Mutations in a minibinder designed against a Micrococcales plasmid stabilization protein

The target was a plasmid stabilization protein from Micrococcales, possibly a single domain of it.

Target sequence: MTSQNQLLPVAARASKKLPPEAKRRVQAAVELLAENPRPPEAKKLTGRPEWRVRTGDYRVLYRIQDDVLTVVVIQAGCRRDMYEKYALASITT

Starting binder, the first reference: PVDLKKMQKKQFAIDKKILEENTELNTMPQFLELILERMDDFFHKVMLELIENNEEFTPEIKKEFDKLAFELLGKNIKVAQEILKKKREAQ

Modelled complex:
């Protein structure tokens, strides 16, 4: 199965702002998704049609519709370090 | 406009069910990993809703989001603690 890919305007703008190394990783991730849209590391967003893959500190959020892979958002992951610190403090208190 | 509180309430209902259905998890570190994935899920769904409604992630929205996200995190931790308490009491 071969997917065509495209970027929504928001994703295209985010891509331009990425540091060079992150841009290369995201581009490689998108190219791989075009060949295999549902790799084992992809996670579906609950209650929504979009999927998410991680590449470094970033997430690529995308849809698969009619053999077209549409990149919707390229975004940093959530503040995992802050949540983890809070959780550990909450548990020990 | 995007209603972040409504989204957080929906997220907690989903997250609680996921935590309760994961019967193979037996330690807080295992639950914490799952909870942190739920936080990432919530964040990105909020970002998608803002984009779909042509809203920016302004400092004001970020402040509301952060408050709601930490509330959600606390609620999910409490659910996991109750699951573990019940498992220990069943032994």
């Amino acid at each position: 199965m071969t997917s065509q890919n495209q970027l929504l305007p928001v994703a295209a703008r985010a891509s331009k702002k990425l540091p060079p190394e992150a841009k290369r990783r995201v581009q490689a991730a998108v190219e791989l998704l075009a060949e295999n849209p549902r790799p084992p590391e992809a996670k579906k967003l609950t209650g929504r049609p979009e999927w998410r893959v991680r590449t470094g500190d970033y997430r690529v959020l995308y849809r698969i519709q009619d053999d077209v892979l549409t990149v919707v958002v390229i975004q940093a992951g959530c503040r995992r370090d802050m949540y983890e610190k809070y959780a550990l403090a909450s548990i020990t208190t | 406009p995007v209603d972040l509180k409504k989204m957080q309430k929906k997220q907690f209902a989903i997250d609680k069910k996921i935590l309760e259905e994961n019967t193979e998890l037996n330690t807080m570190p295992q639950f914490l990993e799952l909870i942190l994935e739920r936080m990432d899920d919530f964040f990105h769904k909020v970002m998608l809703e803002l984009i779909e409604n042509n809203e920016e992630f302004t400092p004001e929205i970020k402040k509301e989001f952060d408050k709601l996200a930490f509330e959600l995190l606390g609620k999910n931790i409490k659910v996991a603690q109750e699951i573990l308490k019940k498992k220990r009491e069943a032994q």

All structures and binding effects described here were computed and would need experimental confirmation.

Trial 1 made E33A/E37K in the binder's second helix, where E33 formed a salt bridge with target R80, and E37 with target K43 and R52. The variant was predicted to perform far worse than the reference. It could not be placed reliably, probably because this basic surface lost its acidic partners and faced an added positive charge.

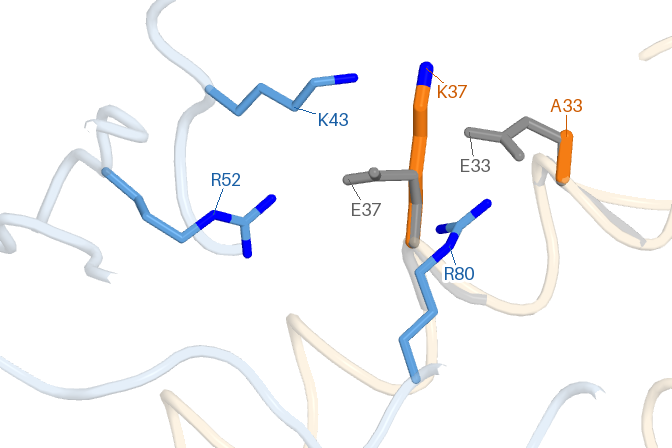
E33A/E37K laid onto the reference pose near target K43, R52 and R80, with old side chains gray, new ones orange and target residues blue. These views use one predicted model apiece and draw its polar contacts as dashes; only those that persist from model to model count as bonds in the text.

Trial 2 made F65M/A69Y in the third helix, where F65 grazed target Y83 and A69 rested against it. Given these mutations, the model expected diminished binding. Neither new residue held a contact, and binder L36 also lost Y83. Tyrosine may have been too bulky for position 69, although its effect was not isolated.

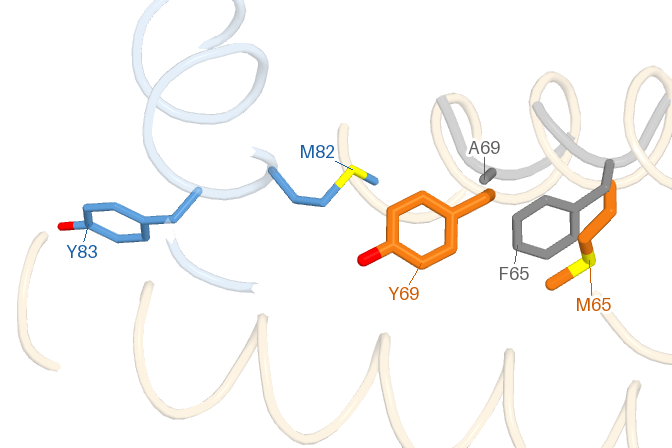
F65M/A69Y with target M82 and Y83.

Trial 3 made E49Y/L73V. Binder E49 paired with target R48, and L73 lay against target Y83 and Y86. The predicted result was a large loss of binding. No dependable complex emerged; removing a charge pair, shortening a hydrophobic side chain, or both could have been responsible.

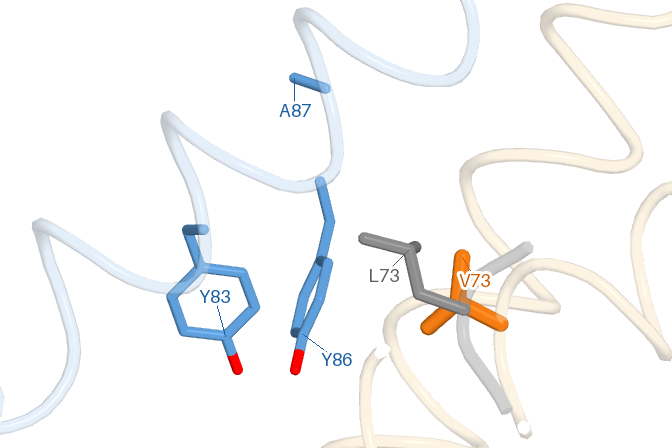
L73V with target Y83, Y86 and A87.

Trial 4 replaced the same leucine, the neighbor of target Y83 and Y86, with L73Y alone. Introducing it was predicted to lower binding greatly. Y73 met target Y86 and A87 but not Y83, and the binder shifted, parting its M28 from target I91. The larger ring apparently did not fit the leucine's space.

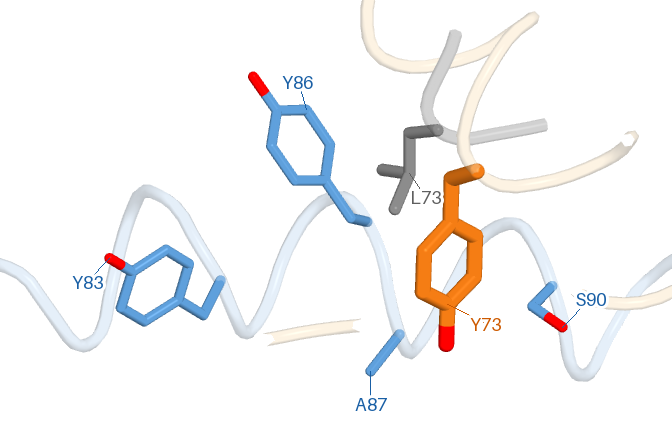
L73Y with target Y83, Y86, A87 and S90.

Trial 5 made I51A/F70L. Binder I51 touched target V10, and F70 leaned on target Y83 and Y86. Modelled with the target, the variant appeared to be a weaker binder. L70 retained both tyrosines, while A51 only brushed target V10, V72 and V73. Less hydrophobic surface at either position could explain the decline.

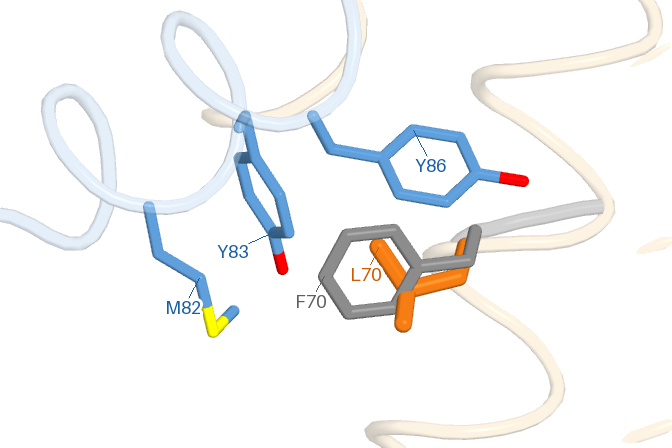
F70L with target M82, Y83 and Y86.

Trial 6 made F65L, altering a binder residue in only faint contact with target Y83. The variant was predicted to perform far worse than the reference, and its position on the target was uncertain. So marginal a contact did not explain this, but the ring may have supported the binder's own helix packing.

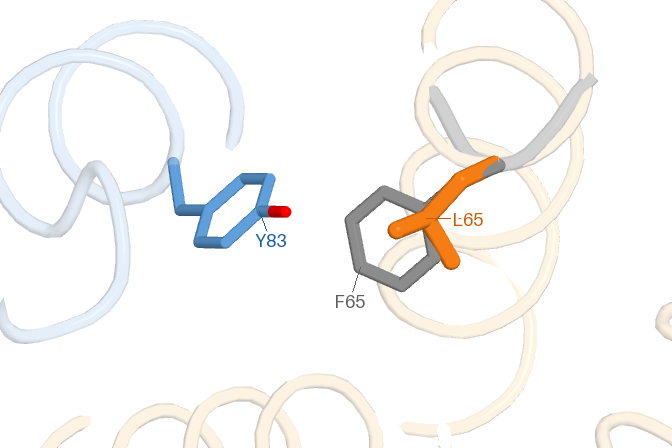
F65L laid onto the reference pose near target Y83.

Trial 7 made M28L/L73Y. Binder M28 lay against target I91, and L73 against target Y83 and Y86. The model expected greatly diminished binding. L28 lost its hold, and although Y73 touched target Y86 and hydrogen-bonded to S90, the binder again shifted. Trial 4 suggested that the tyrosine alone was enough to cause such a loss.

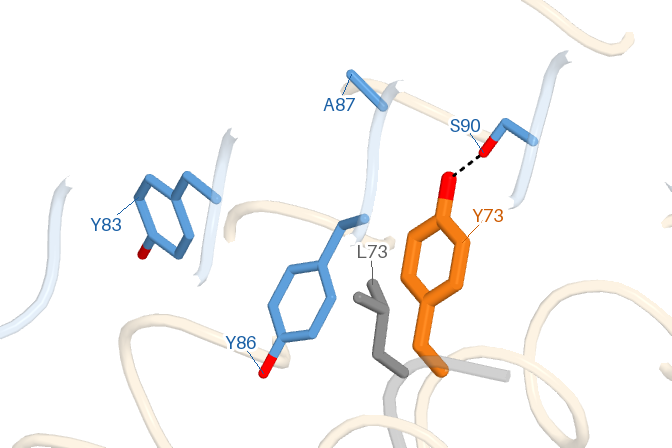
L73Y with target Y83, Y86, A87 and S90.

Trial 8 made G74D in the third helix, where the glycine had no lasting contact with the target. The predicted result was a gain in binding, and the variant became the reference. D74 lay against target Y86 and hydrogen-bonded to it, while binder D40 lost its contacts with target C78. A carboxylate suits a tyrosine hydroxyl, and replacing glycine may also have steadied the helix.

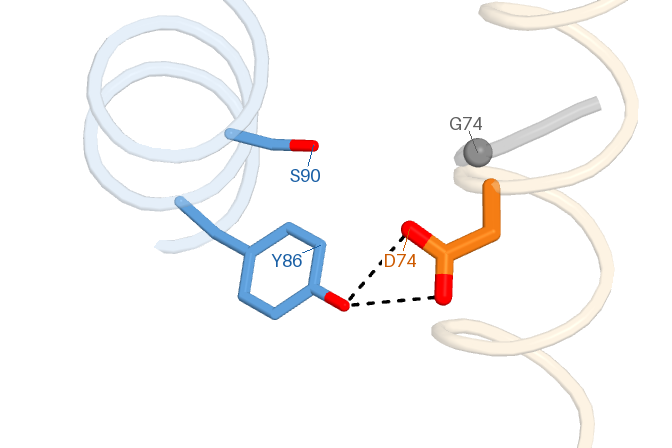
G74D with target Y86 and S90.

Trial 9 made E33L, at the binder glutamate paired with target R80. Introducing it was predicted to lower binding. L33 scarcely reached R80, and the bridge from binder E37 to target K43 also disappeared. A nonpolar side chain was probably a poor substitute for charge here.

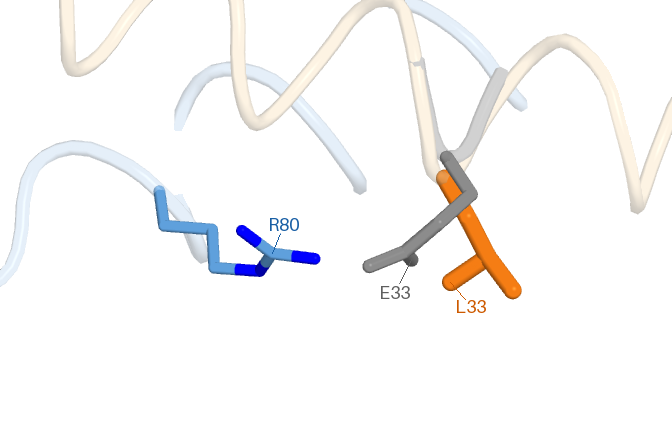
E33L with target R80.

Trial 10 made L48K in the second helix, where the leucine nestled among target R48, E50, L61 and V72. In the model, the variant appeared to be a much weaker binder and had no reliable placement. Lysine presumably put a charge against the nonpolar L61 and V72, and close to the target's positive R48.

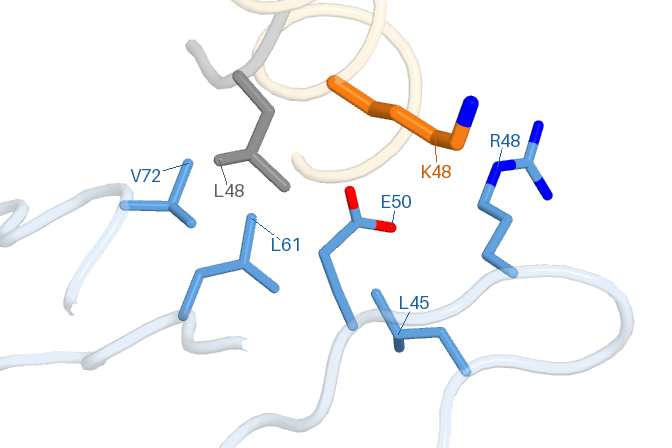
L48K with target L45, R48, E50, L61 and V72.

Trial 11 made I14K/Q81Y. I14, in the binder's first helix, touched target T46, and Q81 grazed target I91. The variant was predicted to perform far worse than the reference. Its binding arrangement was unresolved, leaving the cause unclear, though lysine may have been unwelcome beside the target's basic loop.

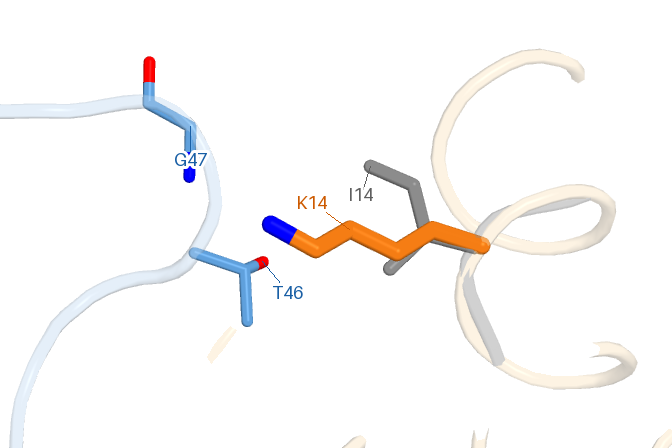
I14K laid onto the reference pose near target T46 and G47.

Trial 12 made D41L, at a binder aspartate hydrogen-bonded to both the backbone and side chain of target T46. The model expected greatly diminished binding. L41 touched target L45 but could form neither bond, and binder I14 lost T46 as well. Polar anchoring of this loop seemed to matter more than added nonpolar contact.

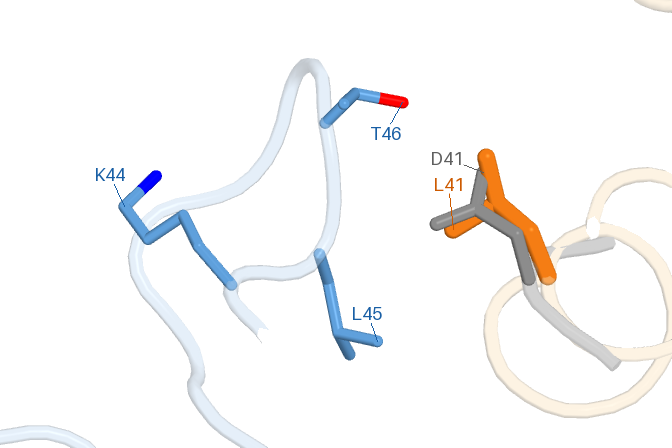
D41L with target K44, L45 and T46.

Trial 13 made I14N/R38L. Binder I14 rested on target T46, which R38 only brushed. The predicted result was a loss of binding. N14 hydrogen-bonded to T46, whereas L38 made no persistent contact. The new bond apparently did not offset the loss of the isoleucine, the arginine, or both.

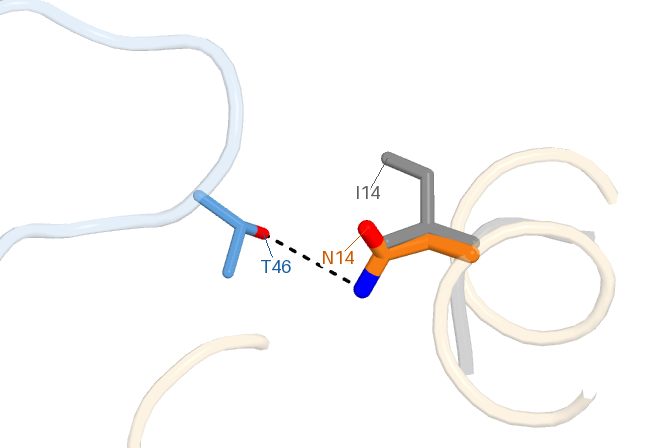
I14N with target T46.

Trial 14 made F65V, at a binder phenylalanine that now lay against target R79. Introducing it was predicted to lower binding greatly. V65 made no lasting contact, and the binder moved, losing contacts with target T46, L88 and I91. Together with trials 2 and 6, this suggested that the aromatic ring helped maintain the bound arrangement.

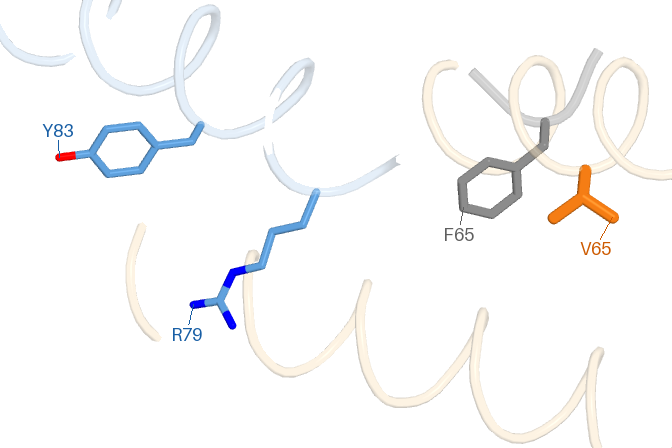
F65V with target R79 and Y83.

Trial 15 made H44L in the second helix, where the histidine sat among target L45, R52, R59 and L61. Modelled with the target, the variant appeared to be a stronger binder, and it became the reference. L44 kept those neighbors and added target Q75, while binder D40 regained target C78. Leucine probably better suited a pocket lined by leucines and the aliphatic parts of arginines.

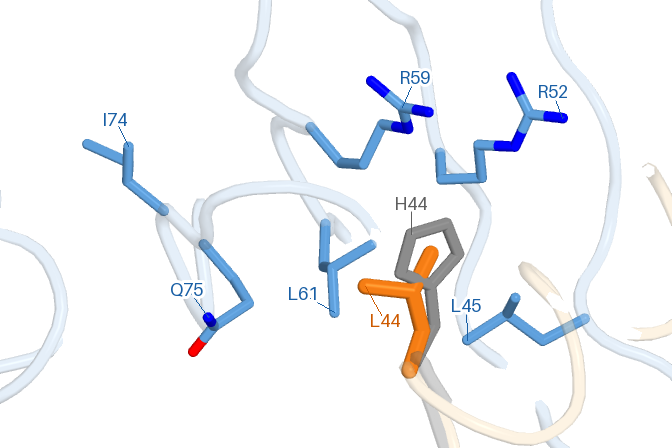
H44L with target L45, R52, R59, L61, I74 and Q75.

Trial 16 made I77T, at a third-helix residue touching target A87. The variant was predicted to perform on par with the reference and was not kept. T77 met target I91 instead, and binder L73 took up A87, an exchange that may have balanced out.

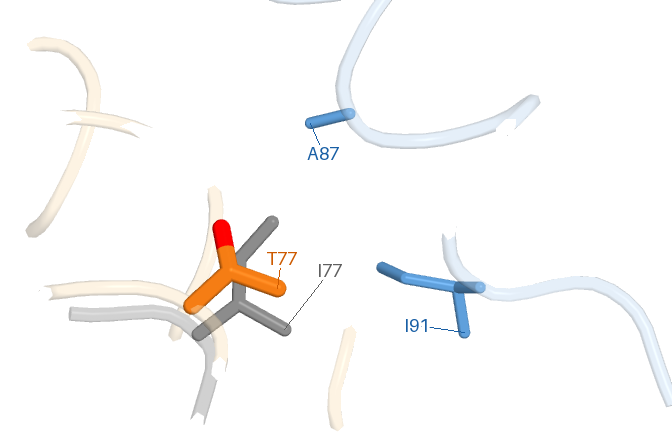
I77T with target A87 and I91.

Trial 17 made E37A/D41Q. Binder E37 paired with target K43, while D41 touched target L45 and hydrogen-bonded to T46. The model expected greatly diminished binding. A37 lost contact, and Q41 kept L45 and the backbone bond to T46 but not the side-chain bond. Removing negative charge beside this basic loop probably contributed, although the two effects could not be separated.

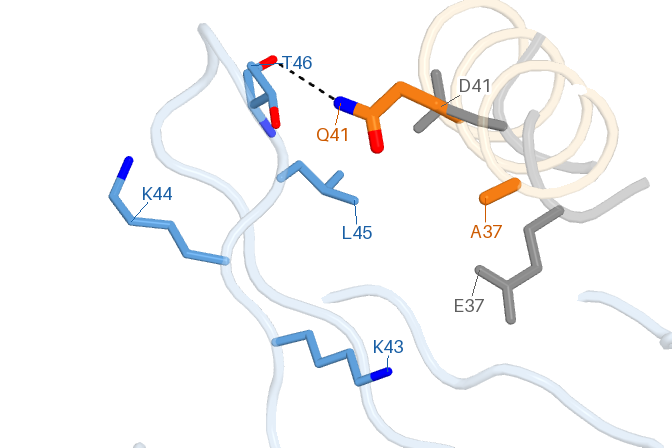
E37A/D41Q with target K43, K44, L45 and T46.

Trial 18 made L25K/E49D. L25, in a binder loop, had no regular target contact, and E49 paired with target R48. The predicted result was a gain in binding, and both mutations were kept. K25 stayed clear of the target, D49 preserved the salt bridge, and binder F43 gained target I74 and A76 while losing Q75. These contacts did not clearly explain the gain, and neither mutation could be credited alone.

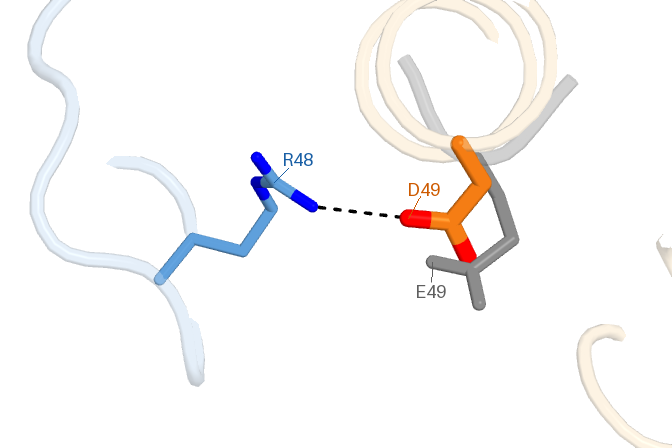
E49D with target R48.

The best design carried L25K/H44L/E49D/G74D. It had a confidently modelled interface and was predicted to bind far better than the starting design.

Final binder sequence: PVDLKKMQKKQFAIDKKILEENTEKNTMPQFLELILERMDDFFLKVMLDLIENNEEFTPEIKKEFDKLAFELLDKNIKVAQEILKKKREAQ

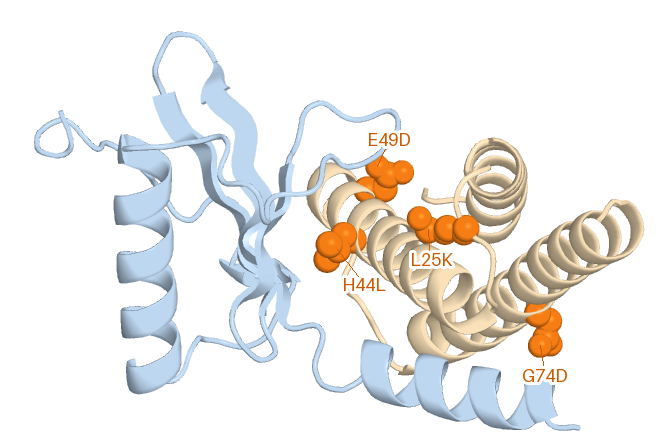
The final complex, with the target pale blue, the binder pale orange and side chains differing from the start shown as orange spheres.

Overall, the predictions favored acidic binder residues along the target's basic surface: E33 for R80, E37 for K43, D40 for R52 and R59, and D49 for R48, with D41 hydrogen-bonded to target T46. They favored leucines at binder positions 44 and 48, against the patch around target L61. Facing target Y83 and Y86, the preferred combination was a small A69, an aromatic F70, a medium-sized L73 and a hydrogen-bonding D74, with F65 retained nearby. Position 77 tolerated threonine, and some of these preferences rested only on paired mutations or modelled contacts. The predictions argued against neutralizing the acids at 33, 37 and 41, placing lysine at 48, enlarging 73 to tyrosine, or giving up the ring at 65.